# Side-chain substitutions in a nanobody against a Sel1 repeat protein

The target was a Sel1 repeat family protein from Halomonas, possibly a single domain of it.

Target sequence: MAKTNLLAPTLLFLLLWSINSWALPADIQAAKDEGMRLWGISEWIEMQTYLEQSAAAGDVESMYYLGEATRLLSRGLTTEAMDWYLKAAEQGDPYAMLRLFQGGAVSGH

Starting nanobody, numbered sequentially along the chain: QVQLVEYGGGSVQAGGYLRLSCVASGSISDIKLMGWYRQAPGKERELVASITRRGATNYADSVKGRFTISRDNAKNTVYLQMNSLKPEDTAVYYCAAVVYDPDIRNYWGQGTQVTVSS

Computed backbone of the complex, before any changes:
């Protein structure tokens, strides 16, 4: 068990920390930074390799943007894109939840 | 096929409360996401609240602190507790569900009217 069970001030601190993920390891953060740079210049194929690393480390934003990259490469809300959005939504990402509601009932949206 | 049926709509005075429920039935194996949308006359349909199977929630800013979404996975039911109701909450409320079987599919209920009078 990596999480700690400490006194009441620690419980308040843990509540704040449970809202925020731990900082990514430096090499994984660097991969995420490169993936997001590539997103910014519409290099969706290359960005996937980088964001898959940070998504595997639990980074919710990376899961969402993998859905976006997959959707754009496939020109639609494919099952692969929806699977990435589902991963992000299960971690509470509200933008991924919106994509999920859009995809199944409205093809090509 | 999946059918969604909403219950609990009606008329109430401002400051009052209502509890909506939505029961999913039919050929379902796993409902990944459930939620509530609403549409007031002359306005676009908007998301009110959503909840994942594991209980992560999201709310529109206009209802935060007043509405609470919950679900019972064993009954495939989602609830919306609406407290401190305002005339601006008057709308048709629609249940929505995202189901994985075998493709991801969305289903919508027929809607239930909520009317809040001042």
């Amino acid at each position: 068990m990596a999480k700690t069970n400490l006194l009441a001030p620690t419980l308040l601190f843990l509540l704040l920390w449970s809202i925020n993920s731990w900082a990514l390891p430096a090499d994984i953060q660097a991969a995420k930074d490169e993936g997001m740079r590539l997103w910014g210049i519409s290099e969706w194929i290359e960005m996937q390799t980088y964001l898959e690393q940070s998504a595997a480390a639990g980074d919710v934003e990376s899961m969402y943007y993998l859905g976006e990259a997959t959707r754009l490469l496939s020109r639609g809300l494919t099952t692969e894109a929806m699977d990435w959005y589902l991963k992000a939504a299960e971690q509470g990402d509200p933008y991924a939840m919106l994509r999920l509601f859009q995809g199944g009932a409205v093809s090509g949206h | 096929q999946v059918q969604l049926v909403e219950y609990g709509g009606g008329s109430v005075q401002a400051g009052g409360y209502l509890r909506l429920s939505c029961v999913a039935s039919g050929s379902i194996s796993d409902i990944k996401l459930m939620g509530w949308y609403r549409q007031a006359p002359g306005k676009e349909r908007e998301l009110v609240a959503s909840i994942t199977r594991r209980g992560a929630t999201n709310y529109a800013d206009s209802v935060k602190g007043r509405f609470t979404i919950s679900r019972d996975n064993a009954k495939n039911t989602v609830y919306l507790q609406m407290n401190s109701l305002k005339p601006e909450d008057t709308a048709v409320y629609y249940c929505a569900a995202v189901v994985y079987d075998p493709d991801i599919r969305n289903y919508w209920g027929q809607g239930t009217q909520v009317t809040v009078s001042s």

All structures were predicted, and every verdict on binding was computed from those models rather than measured.

## 1. S50Y

S50, in the binder's CDR2, lay against the target's F101. Replacing it with tyrosine was computed to be unfavorable. The variant could not be placed reliably, perhaps because a large ring did not fit beside F101.

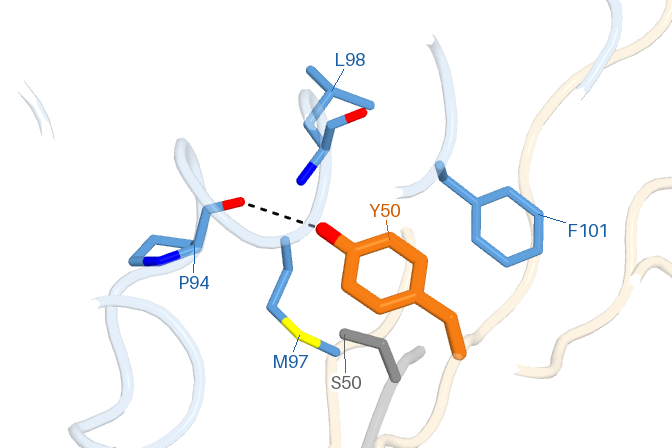
S50Y near target P94, M97, L98 and F101, with the old side chain gray, the new one orange and target residues blue. In every panel, a dashed line is a polar contact in that particular model; the text goes by what most predictions agree on, which may be fewer bonds.

## 2. T52I

T52, also in CDR2, touched target A89 and E90. The isoleucine variant was predicted to bind more weakly, and its pose was uncertain. Trading a hydroxyl for hydrocarbon may have suited the neighboring glutamate poorly.

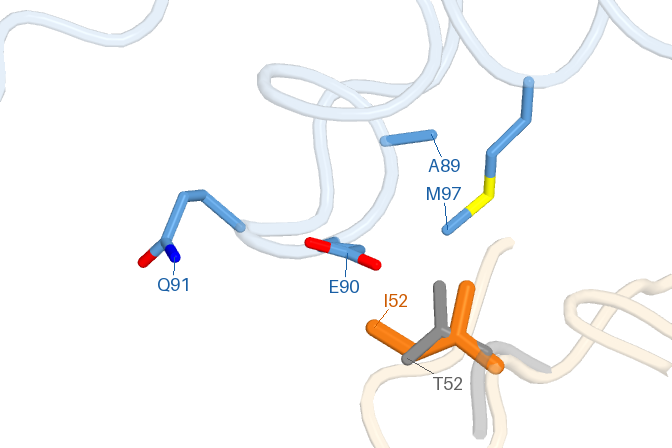
T52I beside target A89, E90 and M97.

## 3. V98I and N106Y

In CDR3, V98 contacted target L100 and F101, while N106 hydrogen-bonded to their backbone. The substitutions together were computed to be unfavorable. No dependable pose emerged; added bulk or loss of the amide could have been responsible.

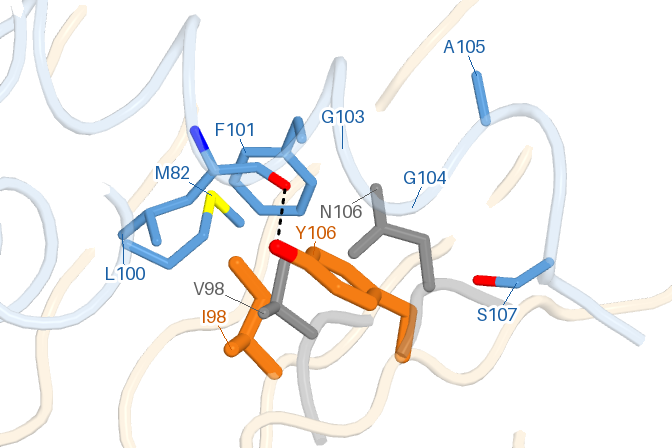
V98I and N106Y around target L100 and F101.

## 4. Y100W and I104L

The CDR3 residue Y100 grazed target D83, and I104 rested on target M82. Predicted binding was essentially unchanged, so the starting nanobody remained the working design. W100 met target T79, and L104 touched target M82 and G103, without net benefit.

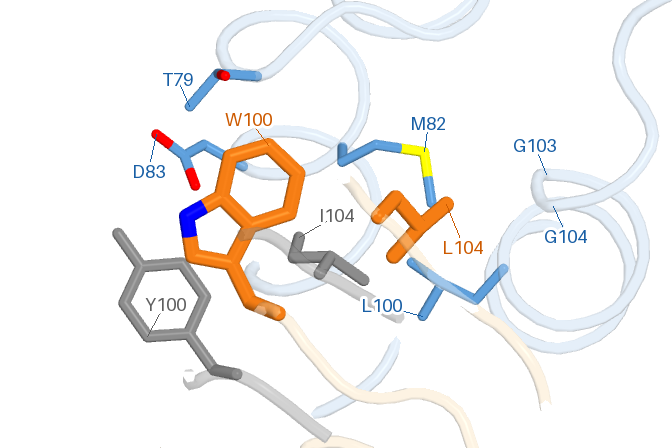
Y100W and I104L with target T79, M82, D83 and G103.

## 5. R54E and A97L

R54 in CDR2 lay against target E90, and A97 in CDR3 only brushed target F101. This variant was predicted to bind more weakly and had no trustworthy pose. Repulsion between glutamates was plausible, but the larger leucine could also have contributed.

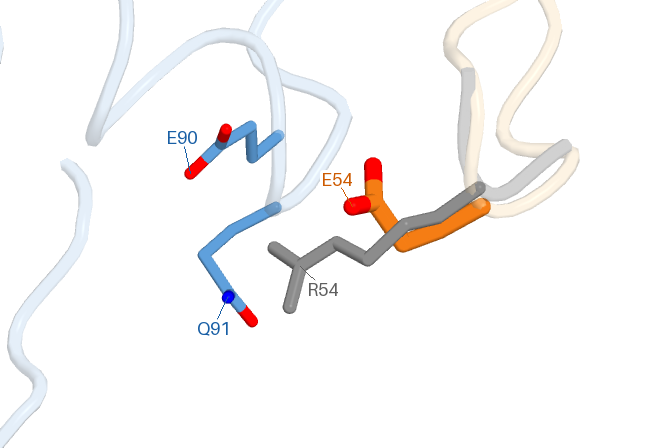
R54E near target E90 and Q91.

## 6. N58V and A97P

N58 in CDR2 touched target P94 and M97, while A97 had only its marginal contact with target F101. The pair was computed to be unfavorable, with the binder's placement unresolved. Proline may have distorted the base of CDR3, although valine's effect could not be separated.

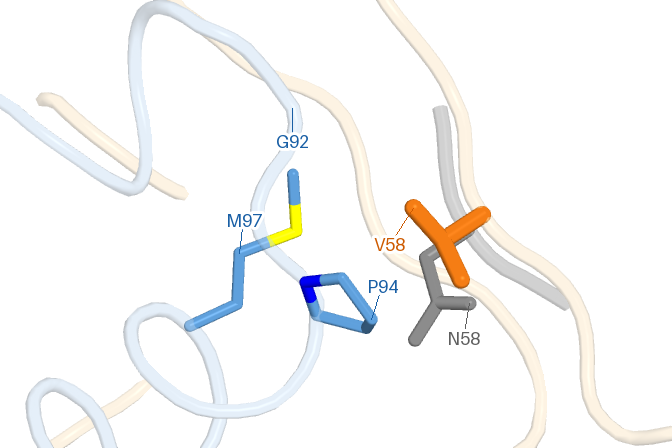
N58V, laid onto the earlier pose, near target P94 and M97.

## 7. L33H and A56L

L33 in CDR1 sat against target M97, L100 and F101; A56 in CDR2 skimmed target A89, E90, G92 and M97. The variant was predicted to bind far more weakly. Without a reliable pose, a polar histidine on a hydrophobic patch and crowding by leucine were both possible causes.

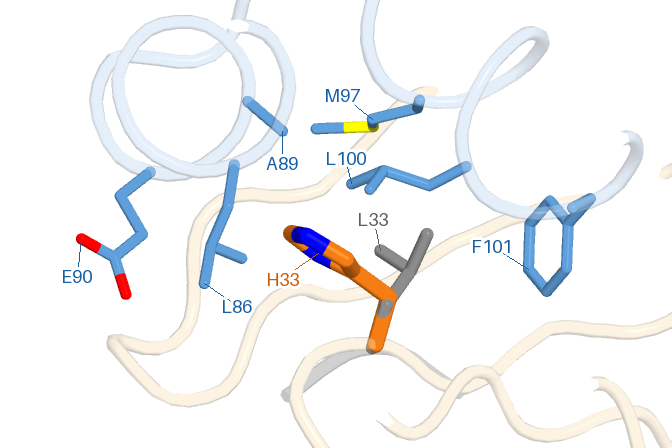
L33H, laid onto the earlier pose, near target M97, L100 and F101.

## 8. L33W and R105M

Here L33, on the same hydrophobic patch, changed together with CDR3's R105, which had no consistent target contact. The result was computed to be strongly unfavorable, and the pose was again uncertain. Tryptophan may have been too large, suggesting that hydrophobicity alone was insufficient.

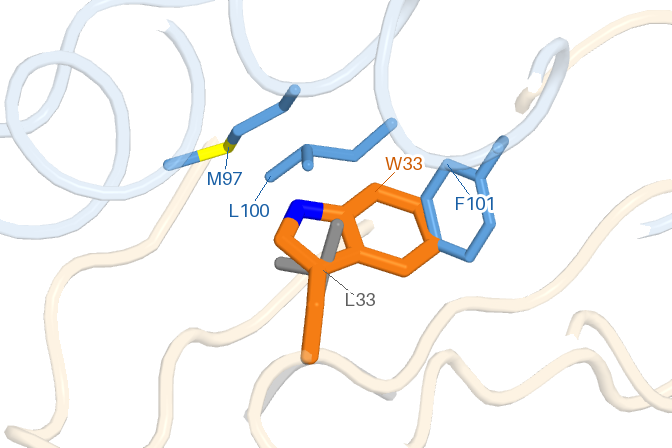
L33W, laid onto the earlier pose, near target M97, L100 and F101.

## 9. D30S and I104N

D30 in CDR1 made no lasting target contact, whereas I104 touched target M82. The substitutions were computed to be roughly neutral and were not kept. Neither new residue held a contact, but binder Y100 now met M82, perhaps compensating for the isoleucine.

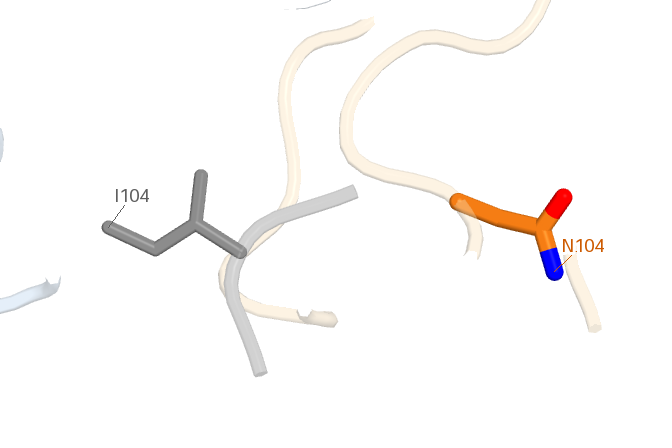
I104N, with the old binder laid onto the new pose and no target residue close enough to draw.

## 10. I104F

Binder I104, resting on target M82, next became phenylalanine. This variant was predicted to bind far more tightly and became the working design. F104 reached target T79, M82, D83 and L86. Its broad ring probably covered a helical face that isoleucine had left mostly exposed.

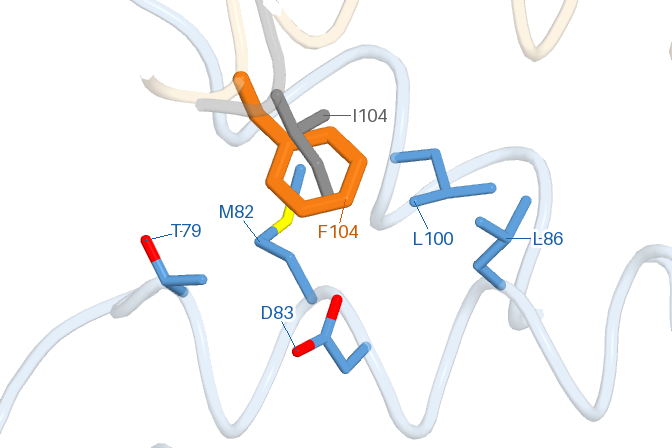
I104F against target T79, M82, D83 and L86.

## 11. F104Y and R105S

Binder F104 covered that helical face, while R105 now grazed target G104. The substitutions were computed to be favorable, and both were carried forward. Y104 kept target T79 and M82 and hydrogen-bonded to D83, though it left L86; S105 remained peripheral. Binder D103 also gained a hydrogen bond to target T79, and binder N106 one to the backbone of target G103. These polar contacts probably helped, but neither substitution was tested alone.

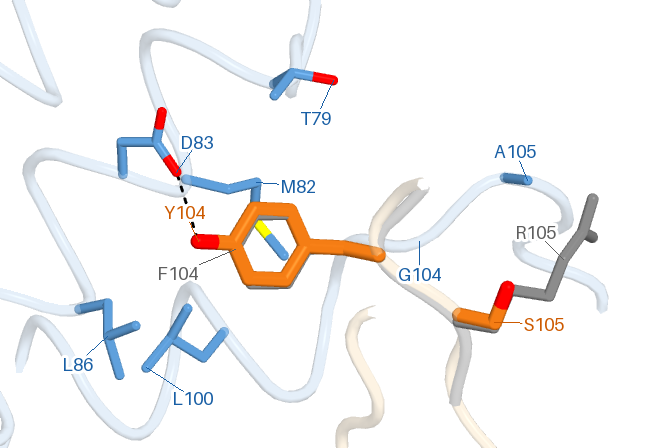
F104Y and R105S with target T79, M82, D83 and G104.

## 12. Y104N and N106T

Binder Y104 engaged target T79, M82 and D83, and N106 bonded to the backbone of target L100, F101 and G103. Changing both was predicted to weaken binding greatly. N104 retained only M82, T106 kept only the F101 backbone bond, and binder D103 lost its bond to T79. Binder Y100 took up contacts with M82 and D83, apparently too little to replace the ring and amide.

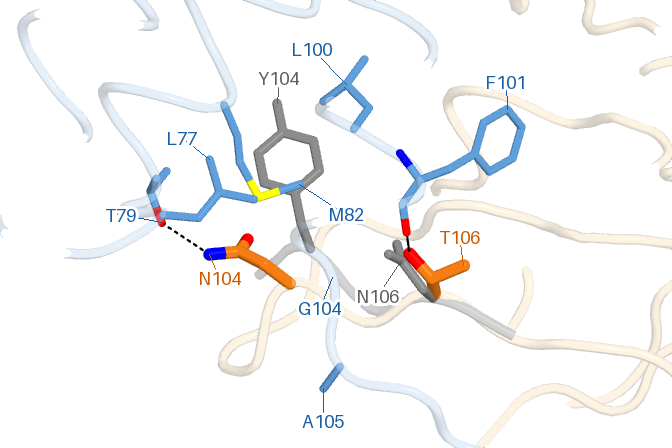
Y104N and N106T near target T79, M82, L100 and F101.

## 13. R54K

R54 lay against target E90 and hydrogen-bonded to it through backbone. Lysine left predicted binding about the same and was not adopted. Both contacts persisted, as expected for another long, positive side chain.

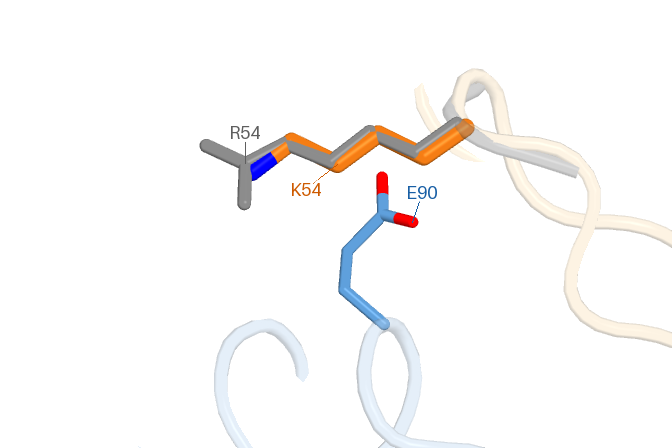
R54K beside target E90.

## 14. L33K and T57V

L33 contacted target M97, L100 and F101, while T57 in CDR2 brushed M97. This pair was computed to be strongly unfavorable. The binder adopted a different pose, with K33 touching F101 and bonding to its backbone, and V57 making no stable contact. The hydrophobic patch probably accommodated a charge poorly.

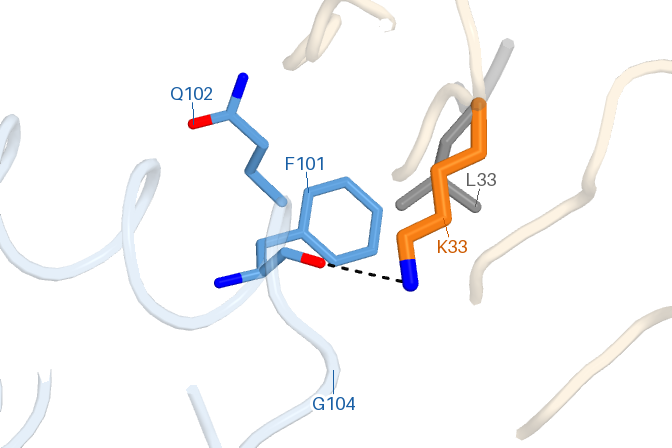
L33K near target F101, Q102 and G104, with the old binder laid onto the new pose.

## 15. L33T and S105G

L33 occupied its hydrophobic patch, and binder S105 skimmed target G104 and A105. The variant was predicted to bind much more weakly. T33 reached only target F101, and G105 stayed peripheral. Binder S50 and T52 picked up target M97, but L47 lost F101 and R54 lost its backbone bond to target E90. Threonine was probably too short, though glycine may also have loosened CDR3.

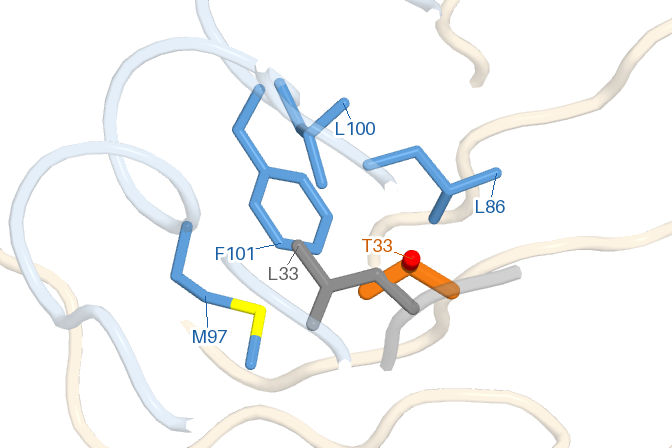
L33T near target M97, L100 and F101.

## 16. A56Y

In the working design, A56 sat against target E90. Tyrosine was computed to be unfavorable. It lay on target Q91 and G92 instead, and binder R54 bonded to Q91. However, binder T52 lost target A89 and its hydrogen bond to E90, and framework L47 lost target L98. The ring apparently disturbed the surrounding fit.

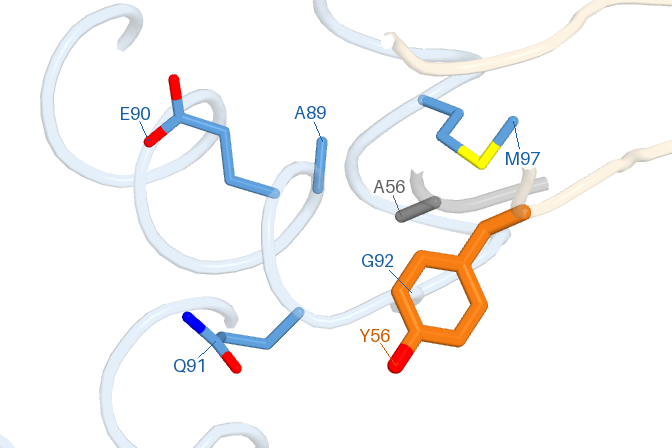
A56Y near target A89, E90, Q91 and G92.

## 17. A56S and N58L

A56 touched target E90, and N58 touched target P94 and M97. Weaker binding was predicted for this variant. S56 added a bond to the E90 backbone, and L58 kept asparagine's partners. Elsewhere, binder L33 lost M97, L47 lost target F101, and N106 lost its bond to target L100, suggesting that a local gain had unsettled the center.

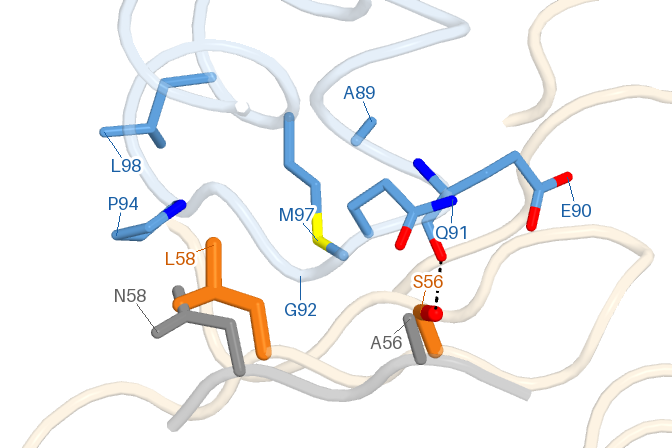
A56S and N58L with target E90, P94 and M97.

## 18. A56N and S105N

A56, against target E90, changed alongside S105, which grazed target G104 and A105. The combination was computed to be unfavorable. N56 bonded to the E90 backbone and touched target G92, while N105 had no persistent contact. Binder T52 gained target M97 and Y104 gained target L86, so the contacts did not readily explain the decline.

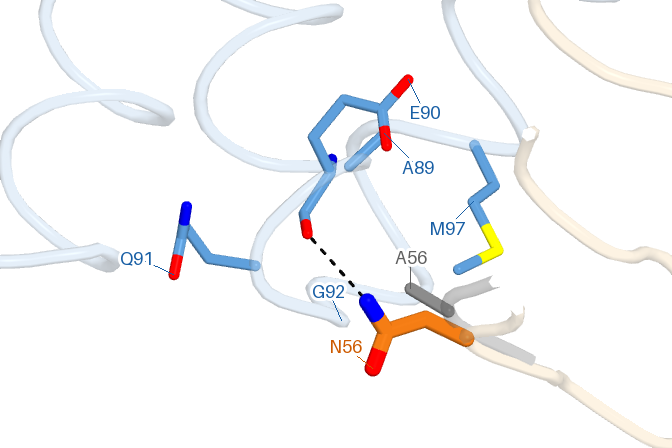
A56N near target E90 and G92.

## 19. N58S and P102D

N58 contacted target P94 and M97; P102 in CDR3 had no regular target contact. The variant was predicted to bind more tightly and became the working design. S58 kept the same partners, D102 stayed clear of the target, and binder R54 lost its backbone bond to target E90. The contacts left the gain unexplained, and either substitution could have supplied it.

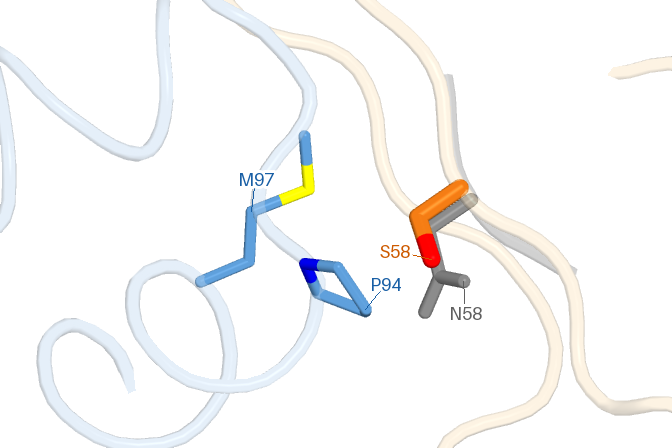
N58S beside target P94 and M97.

## What the predictions favored

The best design carried N58S, P102D, I104Y and R105S. It had a confidently modelled interface and was predicted to bind far more tightly than the starting nanobody.

Final sequence: QVQLVEYGGGSVQAGGYLRLSCVASGSISDIKLMGWYRQAPGKERELVASITRRGATSYADSVKGRFTISRDNAKNTVYLQMNSLKPEDTAVYYCAAVVYDDDYSNYWGQGTQVTVSS

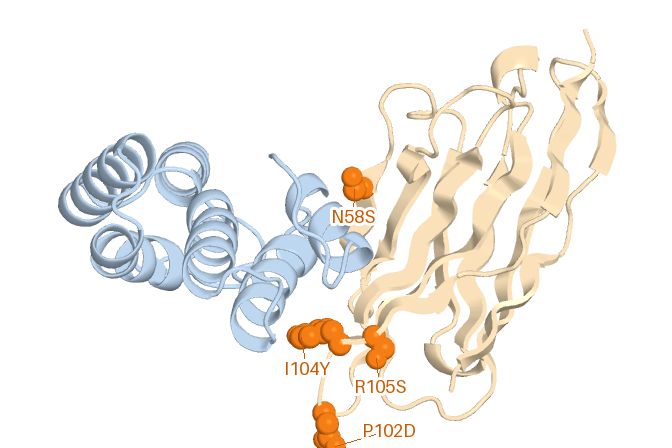
The final complex, with the target pale blue, the binder pale orange and side chains that differ from the start as orange spheres.

The predictions favored a closely fitted, largely hydrophobic surface around target M97, L98, L100 and F101, supplied by binder L33, Y37, L47, A96 and V98, with a small S50. Every variant replacing L33 fared far worse, although each carried a second substitution. Binder N106 bordered this center with hydrogen bonds to the target backbone.

The clearest predicted gain came from an aromatic ring at binder position 104, over target T79 and M82. Tyrosine there also bonded to target D83, while binder D103 bonded to T79.

Near target E90, the models favored T52, a small A56 and either arginine or lysine at binder position 54; serine at 58 fitted against target P94 and M97. They argued against bulk at binder positions 50 and 56, more tentatively against a negative charge at 54, and against adding peripheral hydrogen bonds at the expense of the central fit.